# Redesigning a minibinder against a bacterial GYD domain-containing protein

The target is a bacterial GYD domain-containing protein.

Target sequence: MPKFVMLSTLGPDGHARLRDSPERLREVNADVESMGVKVLEQFALLGQWDFLNILEAPDELTMAKVATTLAARGTLKTMTLTAIDVEDFIATMGGGVGSGPEA

Starting binder: SPSRWVRNVVEQAKQYQPRLWSVAVDVLIEQAEERGISQEDIDYTISGLRAKGMSPETLRKVRSTLERILREQQQ

Every structure and outcome here comes from computational prediction, with nothing measured in an assay.

## N8L/V23Y

What does N8L/V23Y do to the interaction? In the starting binder, our first baseline, Asn8 rests against target Ala71 and hydrogen-bonds to its backbone, while Val23 packs against target Leu61, Ala64 and Lys65.

The predicted interaction loosens sharply, leaving no reliable docked structure. Leucine cannot make that side-chain hydrogen bond and tyrosine may crowd the site, but either substitution could be responsible.

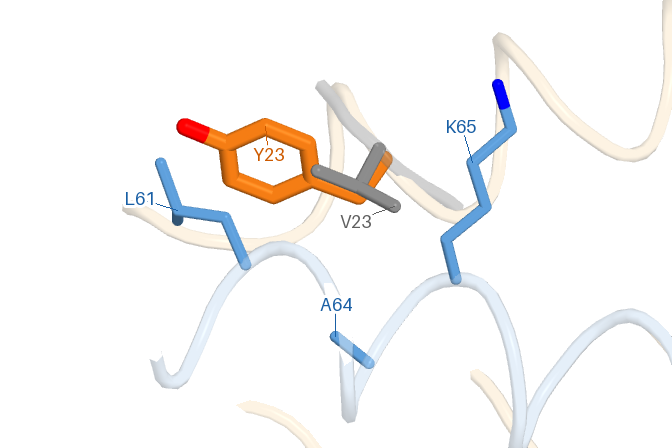
V23Y beside target Leu61, Ala64 and Lys65, with the old side chain gray, the new one orange and target residues blue. Only one of the repeated predictions is pictured each time, with dashes for its possible hydrogen bonds; the description keeps to bonds found in a majority of the models.

## Q12W

How does Q12W affect recognition? Gln12, in the binder's first helix, lies against target Ala71 and hydrogen-bonds to Thr78, including its backbone.

Predicted recognition suffers badly, and the binder's placement becomes uncertain. A bulky indole probably cannot reproduce the hydrogen bonding of glutamine's slender amide.

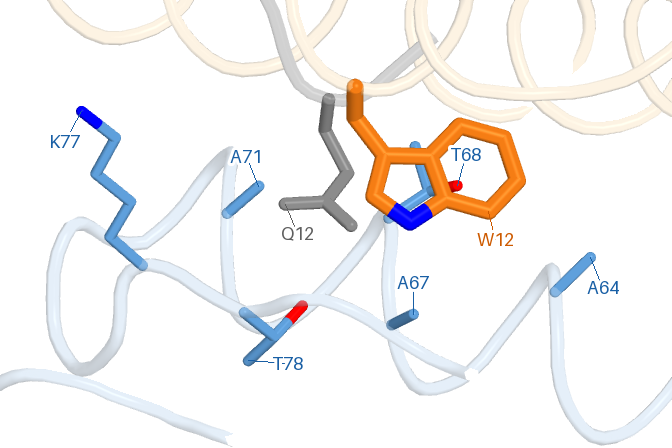
Q12W near target Ala71 and Thr78.

## V23R

Would V23R disrupt binding? It replaces the second-helix valine that meets target Leu61, Ala64 and Lys65.

No, predicted binding looks undisturbed, and the baseline stays. Arg23 loses Lys65 but keeps Leu61 and Ala64, perhaps because its flexible hydrocarbon stem can stand in for valine.

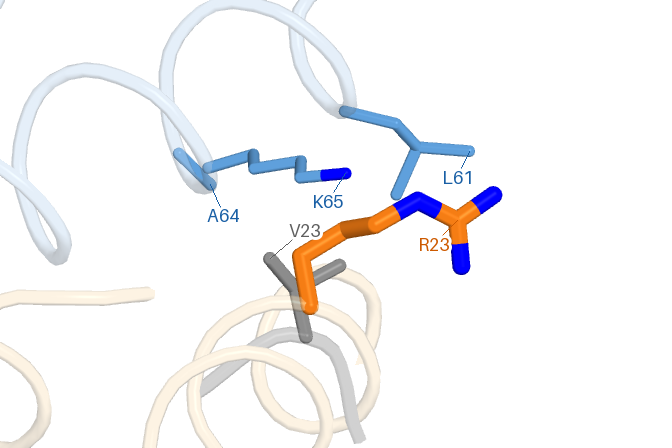
V23R with target Leu61, Ala64 and Lys65.

## Y16L

Would the Y16L variant lose its grip? Tyr16, in the loop after the binder's first helix, packs against target Ala64 and hydrogen-bonds to its backbone and to Thr68.

No, the modelled grip stays about the same, so tyrosine remains. Leu16 keeps only the Ala64 packing, and binder Gln15 loses its hydrogen bond to the target's Thr78 backbone. Nonpolar contact may matter more here than tyrosine's hydroxyl.

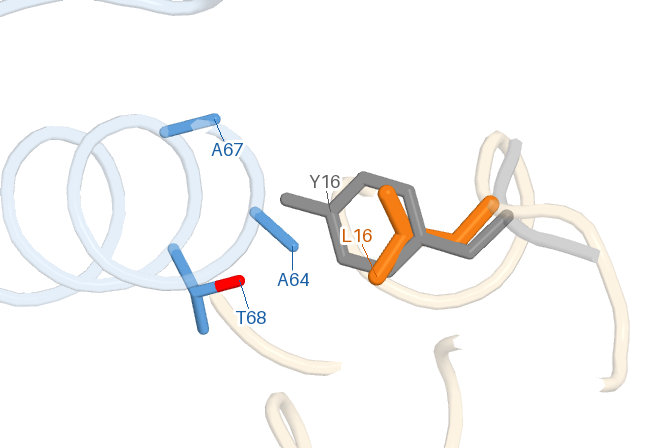
Y16L with target Ala64, Ala67 and Thr68.

## Q31N

What happens to the interaction with Q31N? Gln31, in the binder's second helix, leans on target Ala72.

It is predicted to tighten, making this the new baseline. The shorter Asn31 only grazes Ala72, so the contacts do not explain the gain.

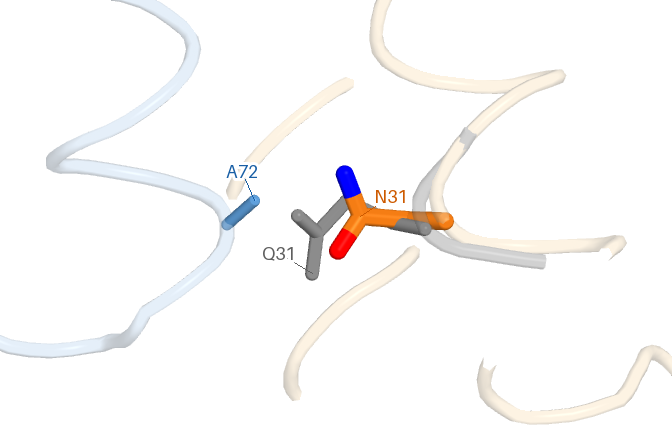
Q31N beside target Ala72.

## Q12R/V27S

How well does Q12R/V27S recognise the target? In this baseline, Gln12 meets target Ala67 and Ala71 and hydrogen-bonds to Thr78, while Val27 in the second helix rests on target Thr68.

Predicted recognition falls steeply, with no trustworthy binding arrangement. Arginine changes the reach and charge of a hydrogen-bonding residue, and serine removes nonpolar surface. Their effects cannot be separated.

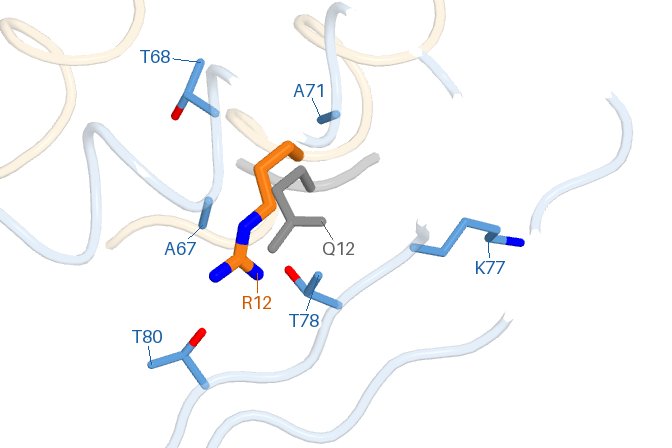
Q12R near target Ala67, Ala71 and Thr78.

## R35E

Does R35E disrupt binding? Arg35, further along the binder's second helix, hydrogen-bonds to the backbone of target Ala72.

Yes, predicted binding weakens. Glu35 finds no lasting partner, plausibly because a carboxylate cannot donate a hydrogen bond to a backbone carbonyl. Binder Glu30 gains a salt bridge to target Lys65, but Tyr16 loses a hydrogen bond to the target's Thr68 backbone. Arginine stays.

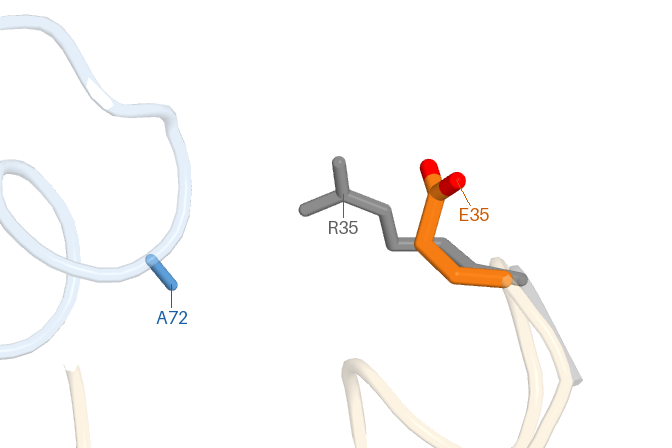
R35E beside target Ala72.

## Q12N

Would Q12N cost the binder its grip? It shortens, by one carbon, the amide side chain that reaches target Ala67, Ala71 and Thr78.

Yes, the computed grip loosens greatly. Asn12 keeps Ala71 and a hydrogen bond to Thr78, but loses Ala67 and the bond to Thr78's backbone. Binder Val9 and Tyr16 also lose contacts with target Thr68, as does Leu20 with Ala64. Glutamine's exact reach seems to help seat the whole interface.

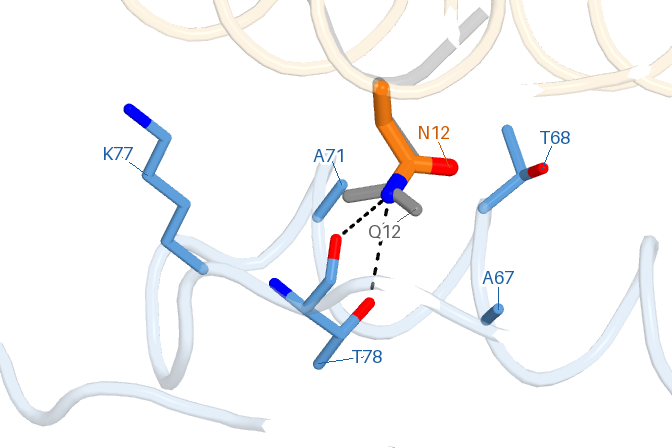
Q12N with target Ala67, Ala71 and Thr78.

## V27R

What does V27R do to the interaction? Binder Val27 presents a compact, nonpolar side chain to target Thr68.

The predicted interaction becomes much weaker, and no dependable complex emerges. Arginine may be too long for this spot, and its positive charge would lie near target Lys65.

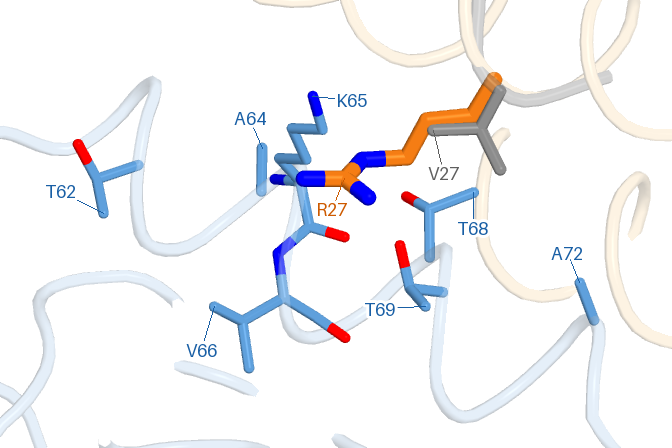
V27R laid onto the earlier design's pose, near target Lys65, Thr68 and Thr69.

## V23A

How does recognition respond to V23A? This trims the binder valine that contacts target Leu61, Ala64 and Lys65 to a methyl group.

Predicted recognition improves, and Ala23 joins the baseline. It keeps Ala64 and Lys65, and binder Val27 now reaches Lys65 too, although Arg19 and Leu20 lose packing against target Glu60 and Ala64, respectively. Since arginine was tolerated, size is not a strict limit, but alanine may let the helix settle more comfortably.

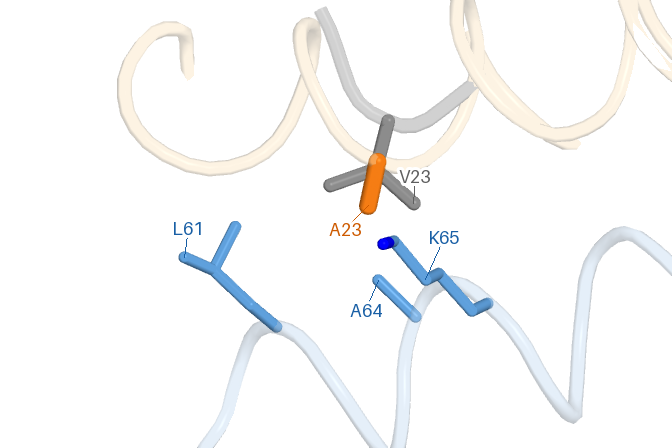
V23A with target Leu61, Ala64 and Lys65.

## A24Q/D26V

Would A24Q/D26V disturb binding? In the binder's second helix, Ala24 just brushes target Thr68, while Asp26 lies against target Lys65 and forms a salt bridge with it.

Yes, predicted binding is severely disrupted, with no convincing placement. Valine cannot form the salt bridge, and glutamine may be cramped beside Thr68. Either or both could matter.

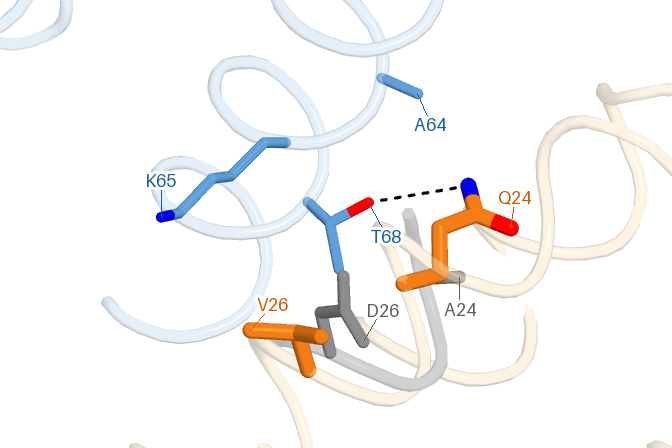
A24Q/D26V near target Ala64, Lys65 and Thr68.

## Y16M/N31F

Does the Y16M/N31F variant lose grip? Binder Tyr16 has packing and hydrogen bonds at target Ala64 and Thr68, while Asn31 hardly reaches Ala72.

No, the modelled grip tightens, and both substitutions are kept. Met16 retains the Ala64 packing, and Phe31 spreads across target Thr69, Ala72 and Arg73. Binder Glu11 gains a salt bridge to target Lys77, and Leu20 regains Ala64. The ring's broad coverage is a plausible contributor, though neither substitution is tested alone.

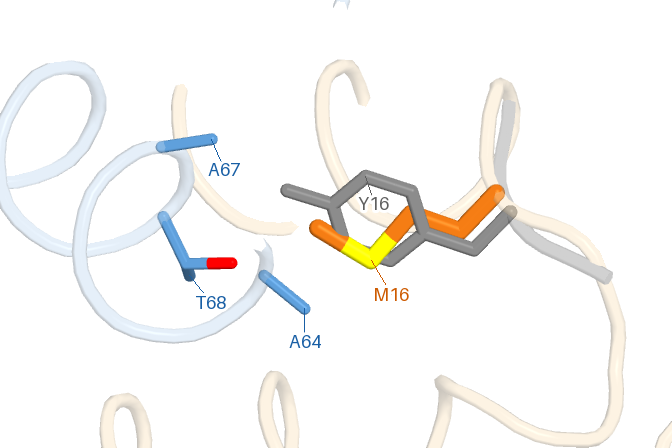
Y16M with target Ala64, Ala67 and Thr68.

## V9W/Q17E

How does V9W/Q17E change the interaction? Val9 in the binder's first helix touches target Thr68 and Ala72, while Gln17 in the loop has no persistent target contact.

The predicted interaction tightens, giving a new baseline. Trp9 contacts only Thr68, and Glu17 stays clear of the target. Binder Gln12 and Met16 gain packing against Thr68, Ala23 trades target Ala64 for Leu61, and Asn8 lets go of Ala71. Reseating around Thr68 may explain the gain, but an indirect effect of Glu17 remains possible.

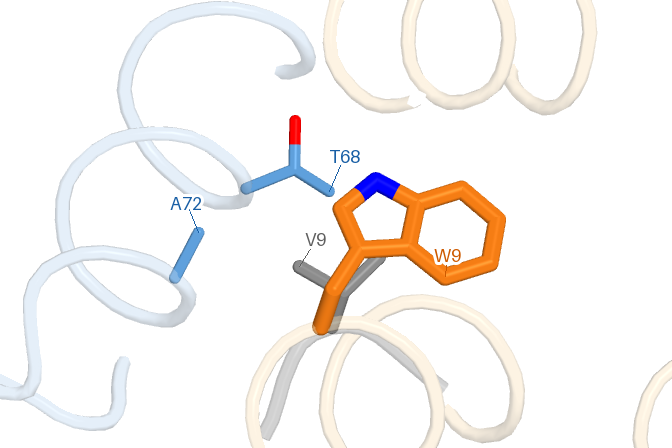
V9W with target Thr68 and Ala72.

## W9V/A23V

What does W9V/A23V mean for recognition? It restores both original valines, replacing Trp9 against target Thr68 and Ala23 against Leu61 and Lys65.

Predicted recognition suffers, so the baseline holds. Val9 adds target Ala72, Val23 adds Ala64, and binder Asn8 and Arg35 recover their hydrogen bonds to the target backbone. However, Gln12 and Met16 lose their Thr68 packing, and Glu11 loses its salt bridge. Where contacts form may matter more than how many there are, though the two reversions cannot be judged separately.

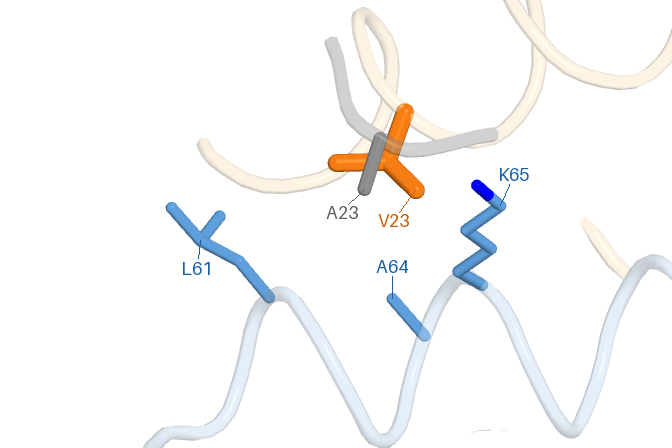
A23V with target Leu61, Ala64 and Lys65.

## R4F

Would R4F disrupt binding? Arg4, near the binder's N-terminus, now only skims Pro12 in a target loop.

No, predicted binding is essentially unchanged, and arginine stays. Phe4 makes no stable contact, suggesting that this position is peripheral.

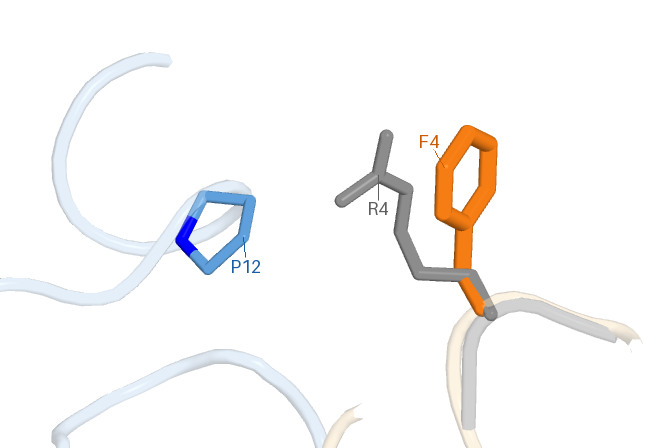
R4F near target Pro12.

## E11N

Would E11N loosen the binder's grip? Glu11 in the first helix forms a salt bridge with Lys77 on a target strand.

No, the expected grip is about the same, and the baseline is retained. Asn11 has no regular partner, and binder Leu20 loses target Ala64. The salt bridge appears dispensable, perhaps because water competes for both charges.

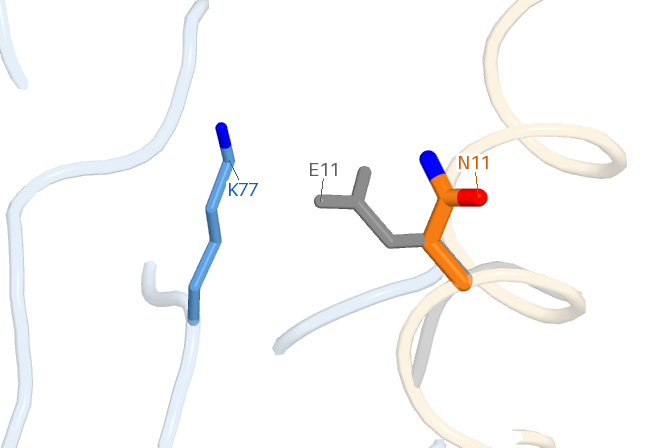
E11N beside target Lys77.

## What this target wants from a binder

The best design carries V9W, Y16M, Q17E, V23A and Q31F. It has a confidently modelled interface and is predicted to bind far better than the start.

Final binder: SPSRWVRNWVEQAKQMEPRLWSAAVDVLIEFAEERGISQEDIDYTISGLRAKGMSPETLRKVRSTLERILREQQQ

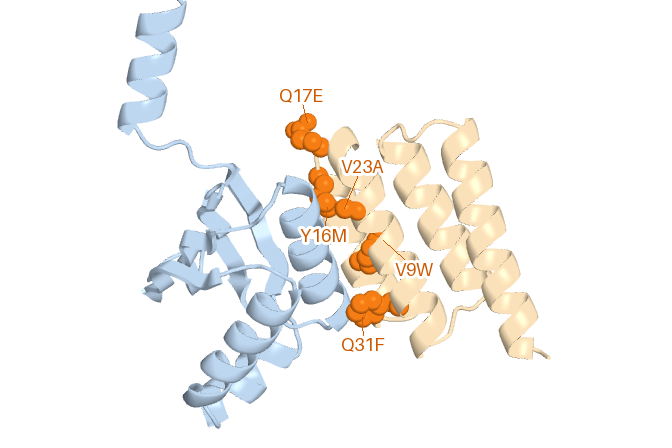
The final complex, with the target pale blue, the binder pale orange and side chains that differ from the start as orange spheres.

The predictions favor largely nonpolar coverage of the target helix from Glu60 to Arg73. Binder Trp9, Gln12, Met16, Ala24 and Val27 gather around target Thr68, while Leu20 covers Glu60 and Ala64, and Trp5 and Phe31 meet Ala72. The aromatics at 9 and 31 and the methionine at 16 arrived in paired substitutions, so their individual value is uncertain.

The clearest preference is glutamine at binder position 12, reaching the target's Thr78 backbone. Alanine is favored at 23 and compact, nonpolar valine at 27. Arg19 and Asp26 complement target Glu60 and Lys65, though neither is tested alone, while positions 4 and 11 look tolerant.

The predictions argue against shortening or enlarging Gln12, and against arginine at 27 or glutamate at 35. They also disfavor the pairs N8L/V23Y and A24Q/D26V.